The target was a thioredoxin domain-containing protein from Aureispira, with the sequence: MENIKKTHRIKGFDVKTTKGTNIKFGEGSDKPTLLVLFTTWCSSCLEATPAISNKFKHLKDKINIVGIGREHNAAELEEWSNKEGLSYDLVEDPTRELFHEFANLHVPRMYLINTDGNVTYQDVNWHPLMLEDMEEAINKVLKE

The starting design was a 66-residue minibinder: NKLTEEQYNEFYNMTFNWLKSGDIDDEDKVDDLRKEFEISEKQYYKIFDKVFEEYMIEYYKAKGLI

Computed backbone of the complex, before any changes:
């Protein structure tokens, strides 16, 4: 099963995380990025976000793991992440402006974006078996 | 109640096709159809959940789990 936006190149995004640091992902980035779009009230998002964090946090020196909190501000995301013990680099998106660069409506969304800006893996909604597909896709992008 | 049977089936099938392809063009078609049929975000998620249930059956079959 393959959910890839192969016809679209993701431009370089320079974003400020909730901790005040800067991350670049998409075209011209230093590392591939696993991008997760979510809200904290979406039940599938609440299953997905910790599962992805736990599975892939050991790879943070090789990939960016970025969470965009749609309809959340930085303070809300920091509080939630600390409470849940999550490893994401978090980005606020209180107005859906950043979300709409990637998706029309549905959360959660998962994208793997290489350093050229190509989306090499994506998925919509959540099921635990997706972790194996995500790991396979990450391994492929790291071999590039 | 707002959707005719034909509108519901068309939206359901387009959404299912989107999940199978993963193509941005199919997501755009789903969103265009949602707006045309005046499907609210709440209605969208209800229909999507049913589509996803069927989609996951195909996913399990492809994995050899059923």

The site ran from the target loop holding Asn104, Leu105 and His106, past Val124 and His127, to a helix bearing Leu129 and Asp133. The binder's second helix met target Asn104 and Arg109, while its first helix laid Trp18 and Leu19 against target Val124. Its long third helix spanned the site from target Arg96 to Asp133.

The structures and effects described here came from a prediction model, and binding was never measured. Each variant was made from the best design so far, called the template, and compared with it.

The E27S edit had a strongly negative predicted effect. In the binder's second helix, Glu27 had formed a salt bridge with target Arg109 and rested against target Asn104, hydrogen bonding to its backbone. The short, neutral serine only grazed Arg109, and the binder shifted on the target. Losing a carboxylate that could serve both partners probably accounted for the decline, and the starting design remained the template.

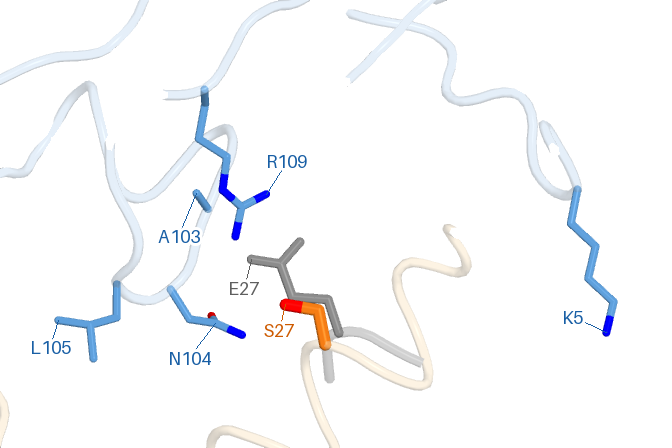
E27S near target Asn104 and Arg109, with the old side chain in gray, the new one in orange and target residues in blue. Each close-up shows one of several predicted models, with close polar atoms joined by dashes; some don't hold up in repeat predictions, and the text doesn't count them.

With E41I, the variant was a far poorer predicted binder. Glu41, in the binder's third helix, had paired with target Arg96 while lying against target Leu105. Isoleucine is hydrophobic, as a partner for leucine might be, but offers no charge to an arginine. The model could not place this variant reliably, so the missing salt bridge was a likely cause that the new contacts could not confirm.

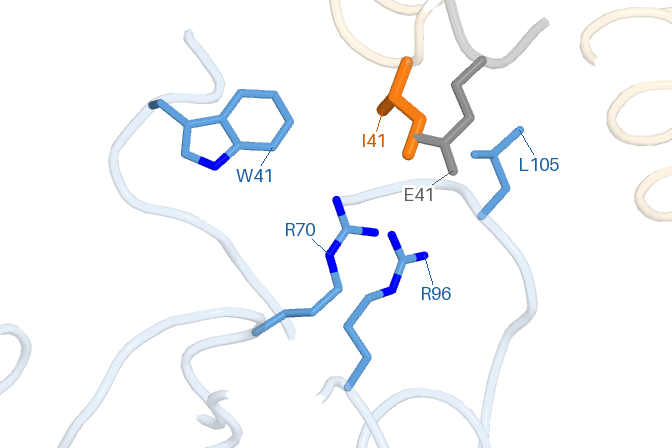
E41I beside target Trp41, Arg70, Arg96 and Leu105.

E27D left predicted binding essentially unchanged. Although one methylene shorter, binder Asp27 kept the salt bridge to target Arg109 and the hydrogen bond to the backbone of target Asn104. It also bonded to that asparagine's side chain and touched target Ala103. Set beside the serine result, this suggested that charge mattered more here than exact length. The template kept Glu27.

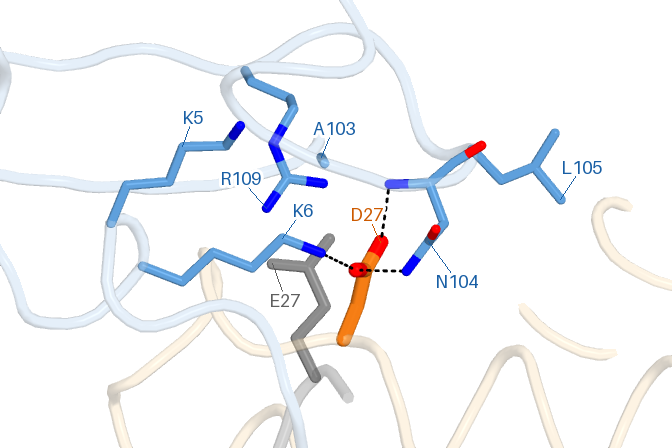
E27D with target Ala103, Asn104 and Arg109.

For F48L and L65S together, the predicted effect was negative. Phe48, in the binder's third helix, had contacted target His106, Val124 and Asn125, and the smaller leucine no longer reached Val124. Near the binder's C terminus, Ser65 gave up the contact that leucine had made with target Leu129. Both edits reduced nonpolar packing, which new hydrogen bonds elsewhere apparently did not offset, but their separate costs were unknown.

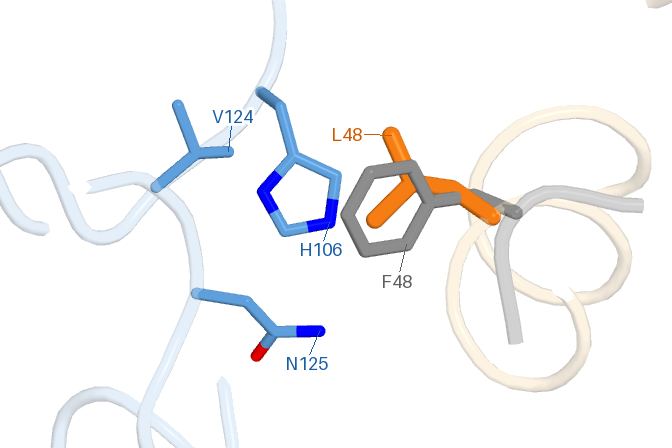
F48L facing target His106, Val124 and Asn125.

E53P produced a better predicted binder. Neither glutamate nor proline at this third-helix position made lasting contact with the target. Elsewhere, binder Ile24 gained a contact with target Thr7, and binder Tyr59 lost one with target Leu129. Proline lacks a backbone amide hydrogen and often bends a helix, so it may have adjusted how this one lay across the site, but the contacts did not explain the gain. This variant became the template.

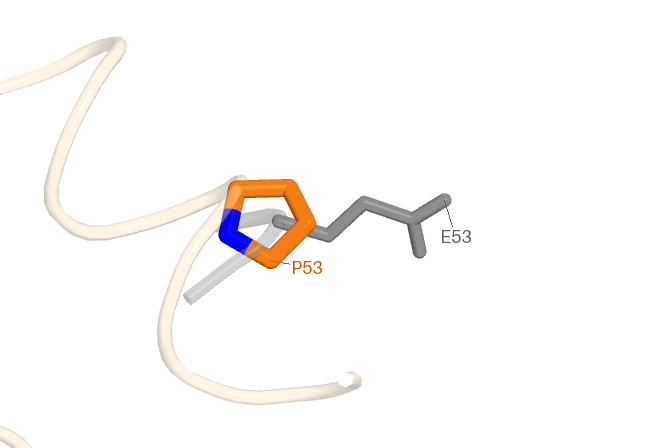
E53P in the binder, with no target residue near enough to be drawn.

Combining D31H with F48N had a negative predicted effect. In the second helix, binder His31 kept the aspartate's contact with target Asn104 and added one with Leu105. Binder Asn48, small and polar, retained target His106 but lost Val124 and Asn125, and the binder moved. This again hinted that a large ring suited position 48, although the histidine could also have contributed.

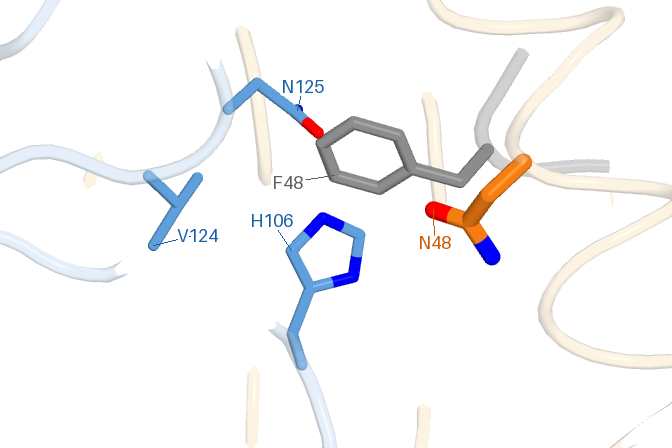
F48N opposite target His106, Val124 and Asn125.

The E41D variant was a poorer predicted binder. Binder Asp41 carried the same charge as glutamate, yet it lost the salt bridge to target Arg96 and only brushed target Leu105. Unlike position 27, this position seemed to need the extra methylene, both to bring the carboxylate to the arginine and to cover the leucine.

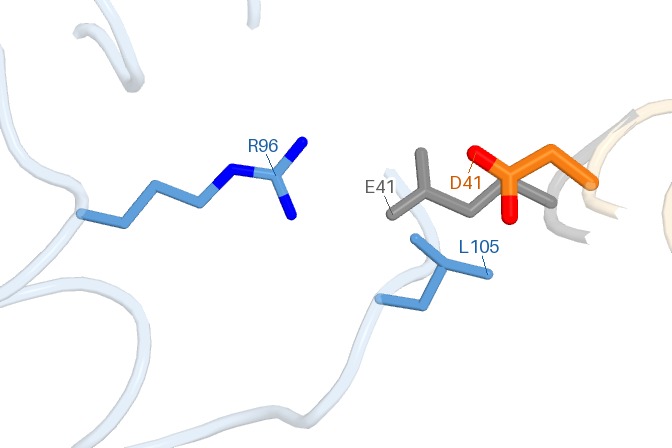
E41D with target Arg96 and Leu105.

The predicted effect of Y60L was about neutral. In the template, Tyr60 lay late in the binder's third helix, against target Leu129. Leucine made only a glancing contact there, while neighboring binder Tyr59 regained its own contact with Leu129. The ring at position 60 thus appeared dispensable, perhaps because its neighbor could cover the same surface. The edit was not carried forward.

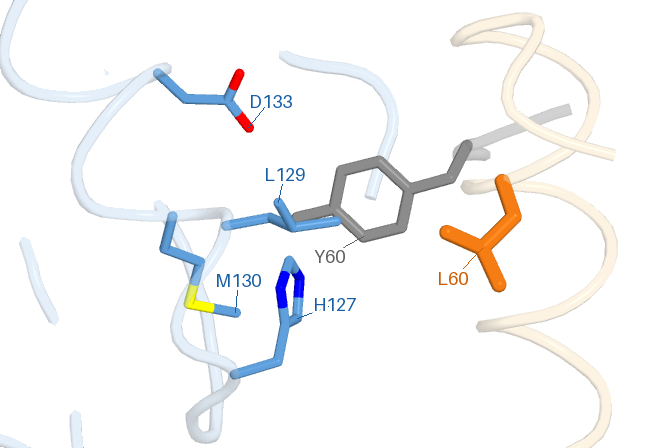
Y60L near target His127, Leu129, Met130 and Asp133.

A variant carrying E27S and Y45E was a much poorer predicted binder. Binder Ser27 held neither target Asn104 nor Arg109. In the third helix, binder Tyr45 had leaned on target His106 and hydrogen bonded to the backbone of Leu105 and Val107, whereas glutamate scarcely reached that loop. The binder also changed position. Since E27S alone had been very costly in the starting design, the share owed to Y45E could not be judged.

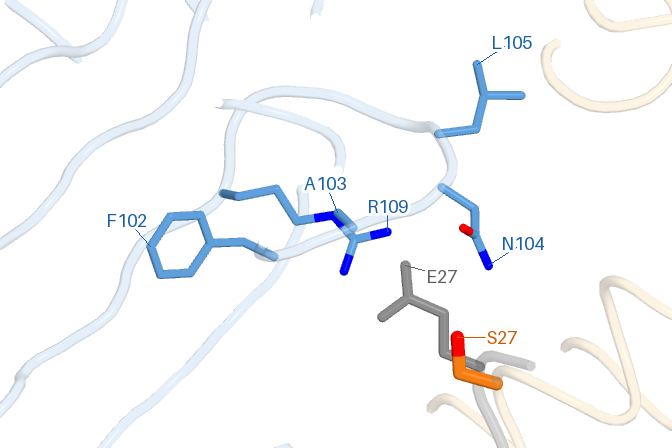
E27S beside target Phe102, Ala103, Asn104, Leu105 and Arg109.

When E27D was paired with Y60F, the predicted effect was negative. Binder Asp27 kept the salt bridge to target Arg109 and bonded to the target backbone from Asn104 to His106. Binder Phe60, lacking the tyrosine hydroxyl, touched target His127 as well as Leu129. However, the binder shifted, and its Leu19 came away from target Val124. Richer contacts at the edited positions may have come at the expense of the fit elsewhere. E27D had been neutral only on the earlier template, so neither edit could be singled out.

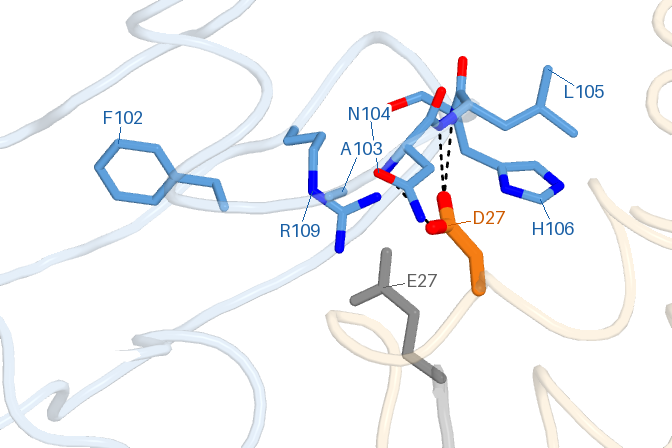
E27D with target Asn104, Leu105, His106 and Arg109.

I24Y made no appreciable difference to predicted binding. Ile24, in the binder's second helix, had touched target Lys6 and Thr7. As the binder resettled, the larger tyrosine lay along target Gln122, Asp123 and Val124, and its backbone hydrogen bonded to target Arg109. Binder Leu19 meanwhile lost target Val124. Gains and losses seemed to cancel, and the template kept isoleucine.

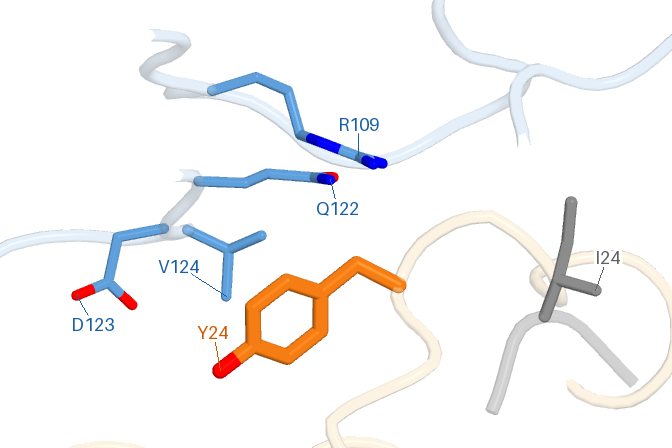
I24Y near target Arg109, Gln122, Asp123 and Val124, with the old binder overlaid on the new pose.

D31S gave a poorer predicted binder. Serine at binder position 31 still touched target Asn104, as aspartate had, while binder Trp18 lost its contact with target Arg109. The local contacts offered little explanation. Removing a negative charge may have weakened attraction to a site flanked by arginines.

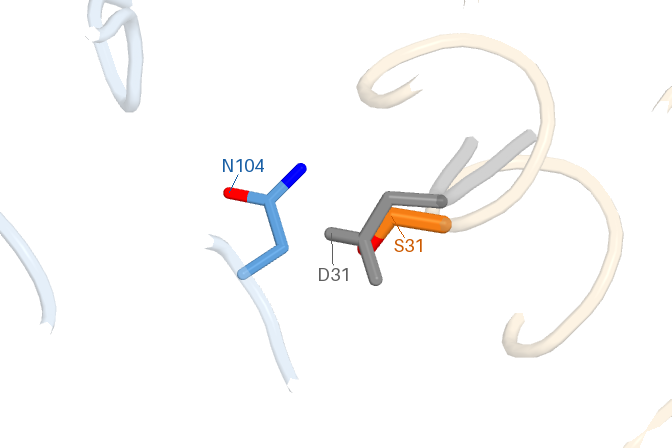
D31S next to target Asn104.

The predicted effect of I24W with D28Q was negative. Binder Trp24 left target Lys6 and Thr7 for Phe102, Ala103 and Asn104. Also in the second helix, binder Gln28 preserved a hydrogen bond to target Asn104 but lacked the salt bridge that the template's aspartate made with target Lys6. Binder Asp31 lost its contact with Asn104 as well. Either crowding around that asparagine or the lost charge could have been responsible.

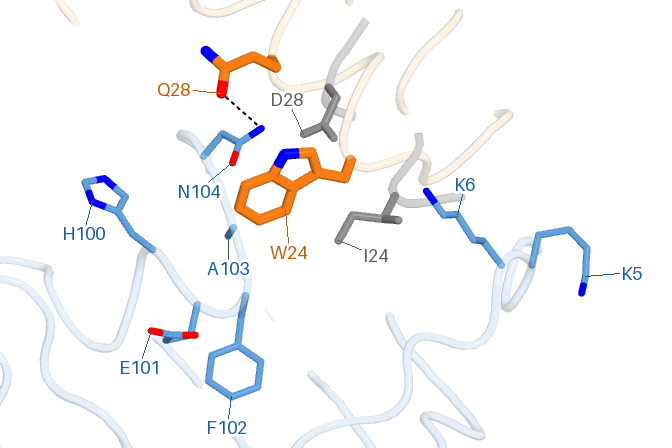
I24W and D28Q among target Lys6, Phe102, Ala103 and Asn104.

With E27I, the predicted effect was strongly negative. Isoleucine could reproduce neither the salt bridge from binder Glu27 to target Arg109 nor its hydrogen bond to the Asn104 backbone. The binder was displaced, leaving the new side chain in faint contact with target Met1 and Asn3. A nonpolar residue had now fared as badly as a small polar one, supporting the inference that this position needed an acid.

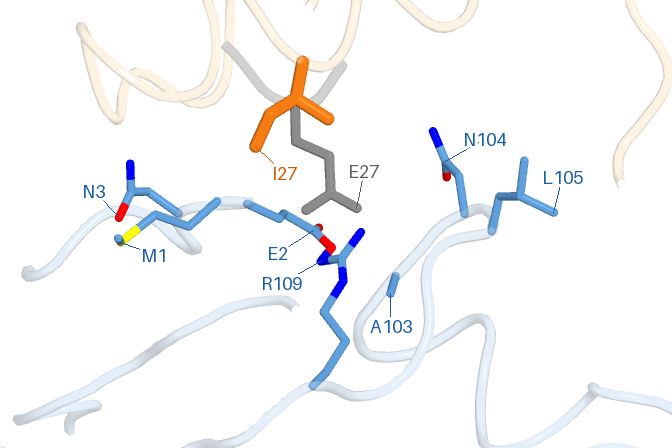
E27I with target Met1, Asn3, Asn104 and Arg109.

Y12W and F16L, both in the binder's first helix, together yielded a poorer predicted binder. Neither position engaged the target steadily before or after the change, although binder Ile24 lost its contact with target Thr7. The interface did not account for the result. Changing the size of these side chains might have disturbed the binder's own packing.

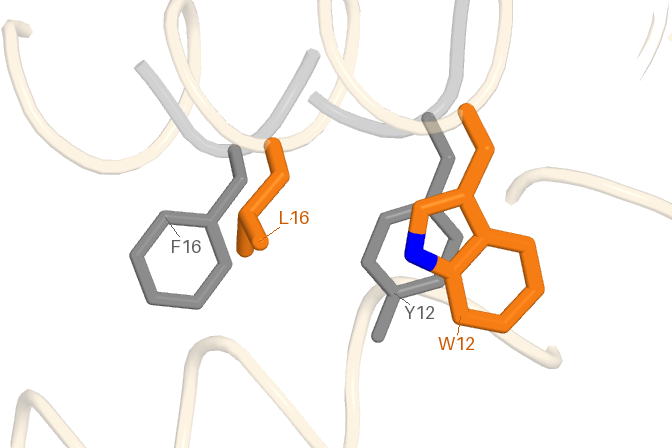
Y12W and F16L in the binder, with no target residue close enough to show.

The E41Q variant was a far poorer predicted binder. Glutamine has nearly the shape of glutamate but no charge, and at binder position 41 it maintained contact with neither target Arg96 nor Leu105. Taken with the isoleucine and aspartate variants, this suggested that both charge and reach mattered, and that losing the charge cost more.

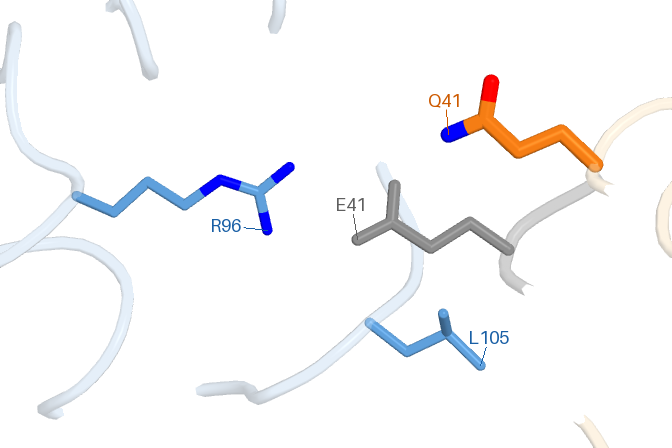
E41Q facing target Arg96 and Leu105.

Together, D31E and Y60K had a positive predicted effect. Binder Glu31 kept the negative charge and the contact with target Asn104, while binder Lys60 lay against target Leu129, presumably through its methylene chain. Nearby, binder Phe52 gained a contact with target His127, and binder Leu65 one with Leu129. Closer packing at this end of the site may have helped, as may glutamate's greater preference for helices, but neither edit was tested alone. Both were kept.

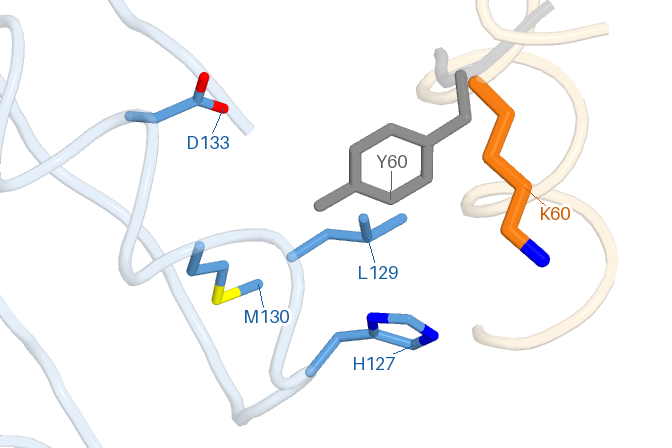
Y60K beside target His127, Leu129, Met130 and Asp133.

This variant, carrying D31E, E53P and Y60K, was the best overall and a far better predicted binder than the starting design. Its interface was modelled with confidence, and its sequence was: NKLTEEQYNEFYNMTFNWLKSGDIDDEDKVEDLRKEFEISEKQYYKIFDKVFPEYMIEYKKAKGLI

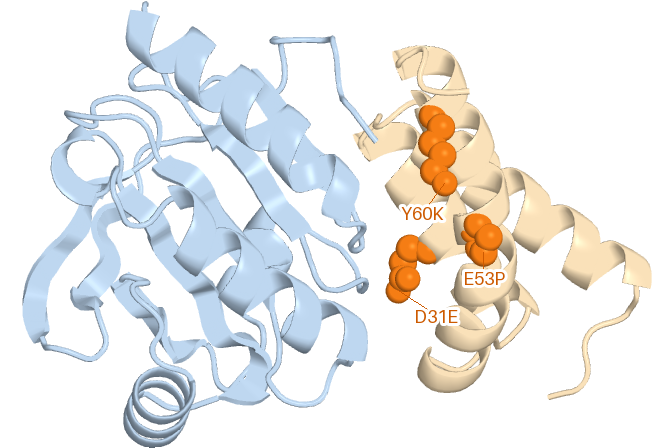
The whole final complex, with the target in pale blue, the binder in pale orange and the side chains changed by D31E, E53P and Y60K as orange spheres.

Above all, the predictions favored two binder acids facing two target arginines. Position 27 needed a carboxylate for target Arg109 and the Asn104 backbone, with aspartate tolerated as a single edit. Position 41 needed glutamate to reach target Arg96 and Leu105. Along the third helix, binder Tyr44, Tyr45 and Phe48 gathered around target His106, and binder Phe52 covered the loop from Asn125 to His127. Binder Trp18 and Leu19 covered target Val124, and binder Leu65 met target Leu129. These aromatic and nonpolar contacts persisted in the best design, though none was tested in isolation.

The predictions also favored proline at binder position 53, and Glu31 together with Lys60, while positions 24 and 60 tolerated some variety. They weighed most heavily against neutral side chains at 27 or 41. They also disfavored shortening Glu41, placing serine at 31, and the paired edits that shrank Phe48 or altered positions 12 and 16 of the first helix.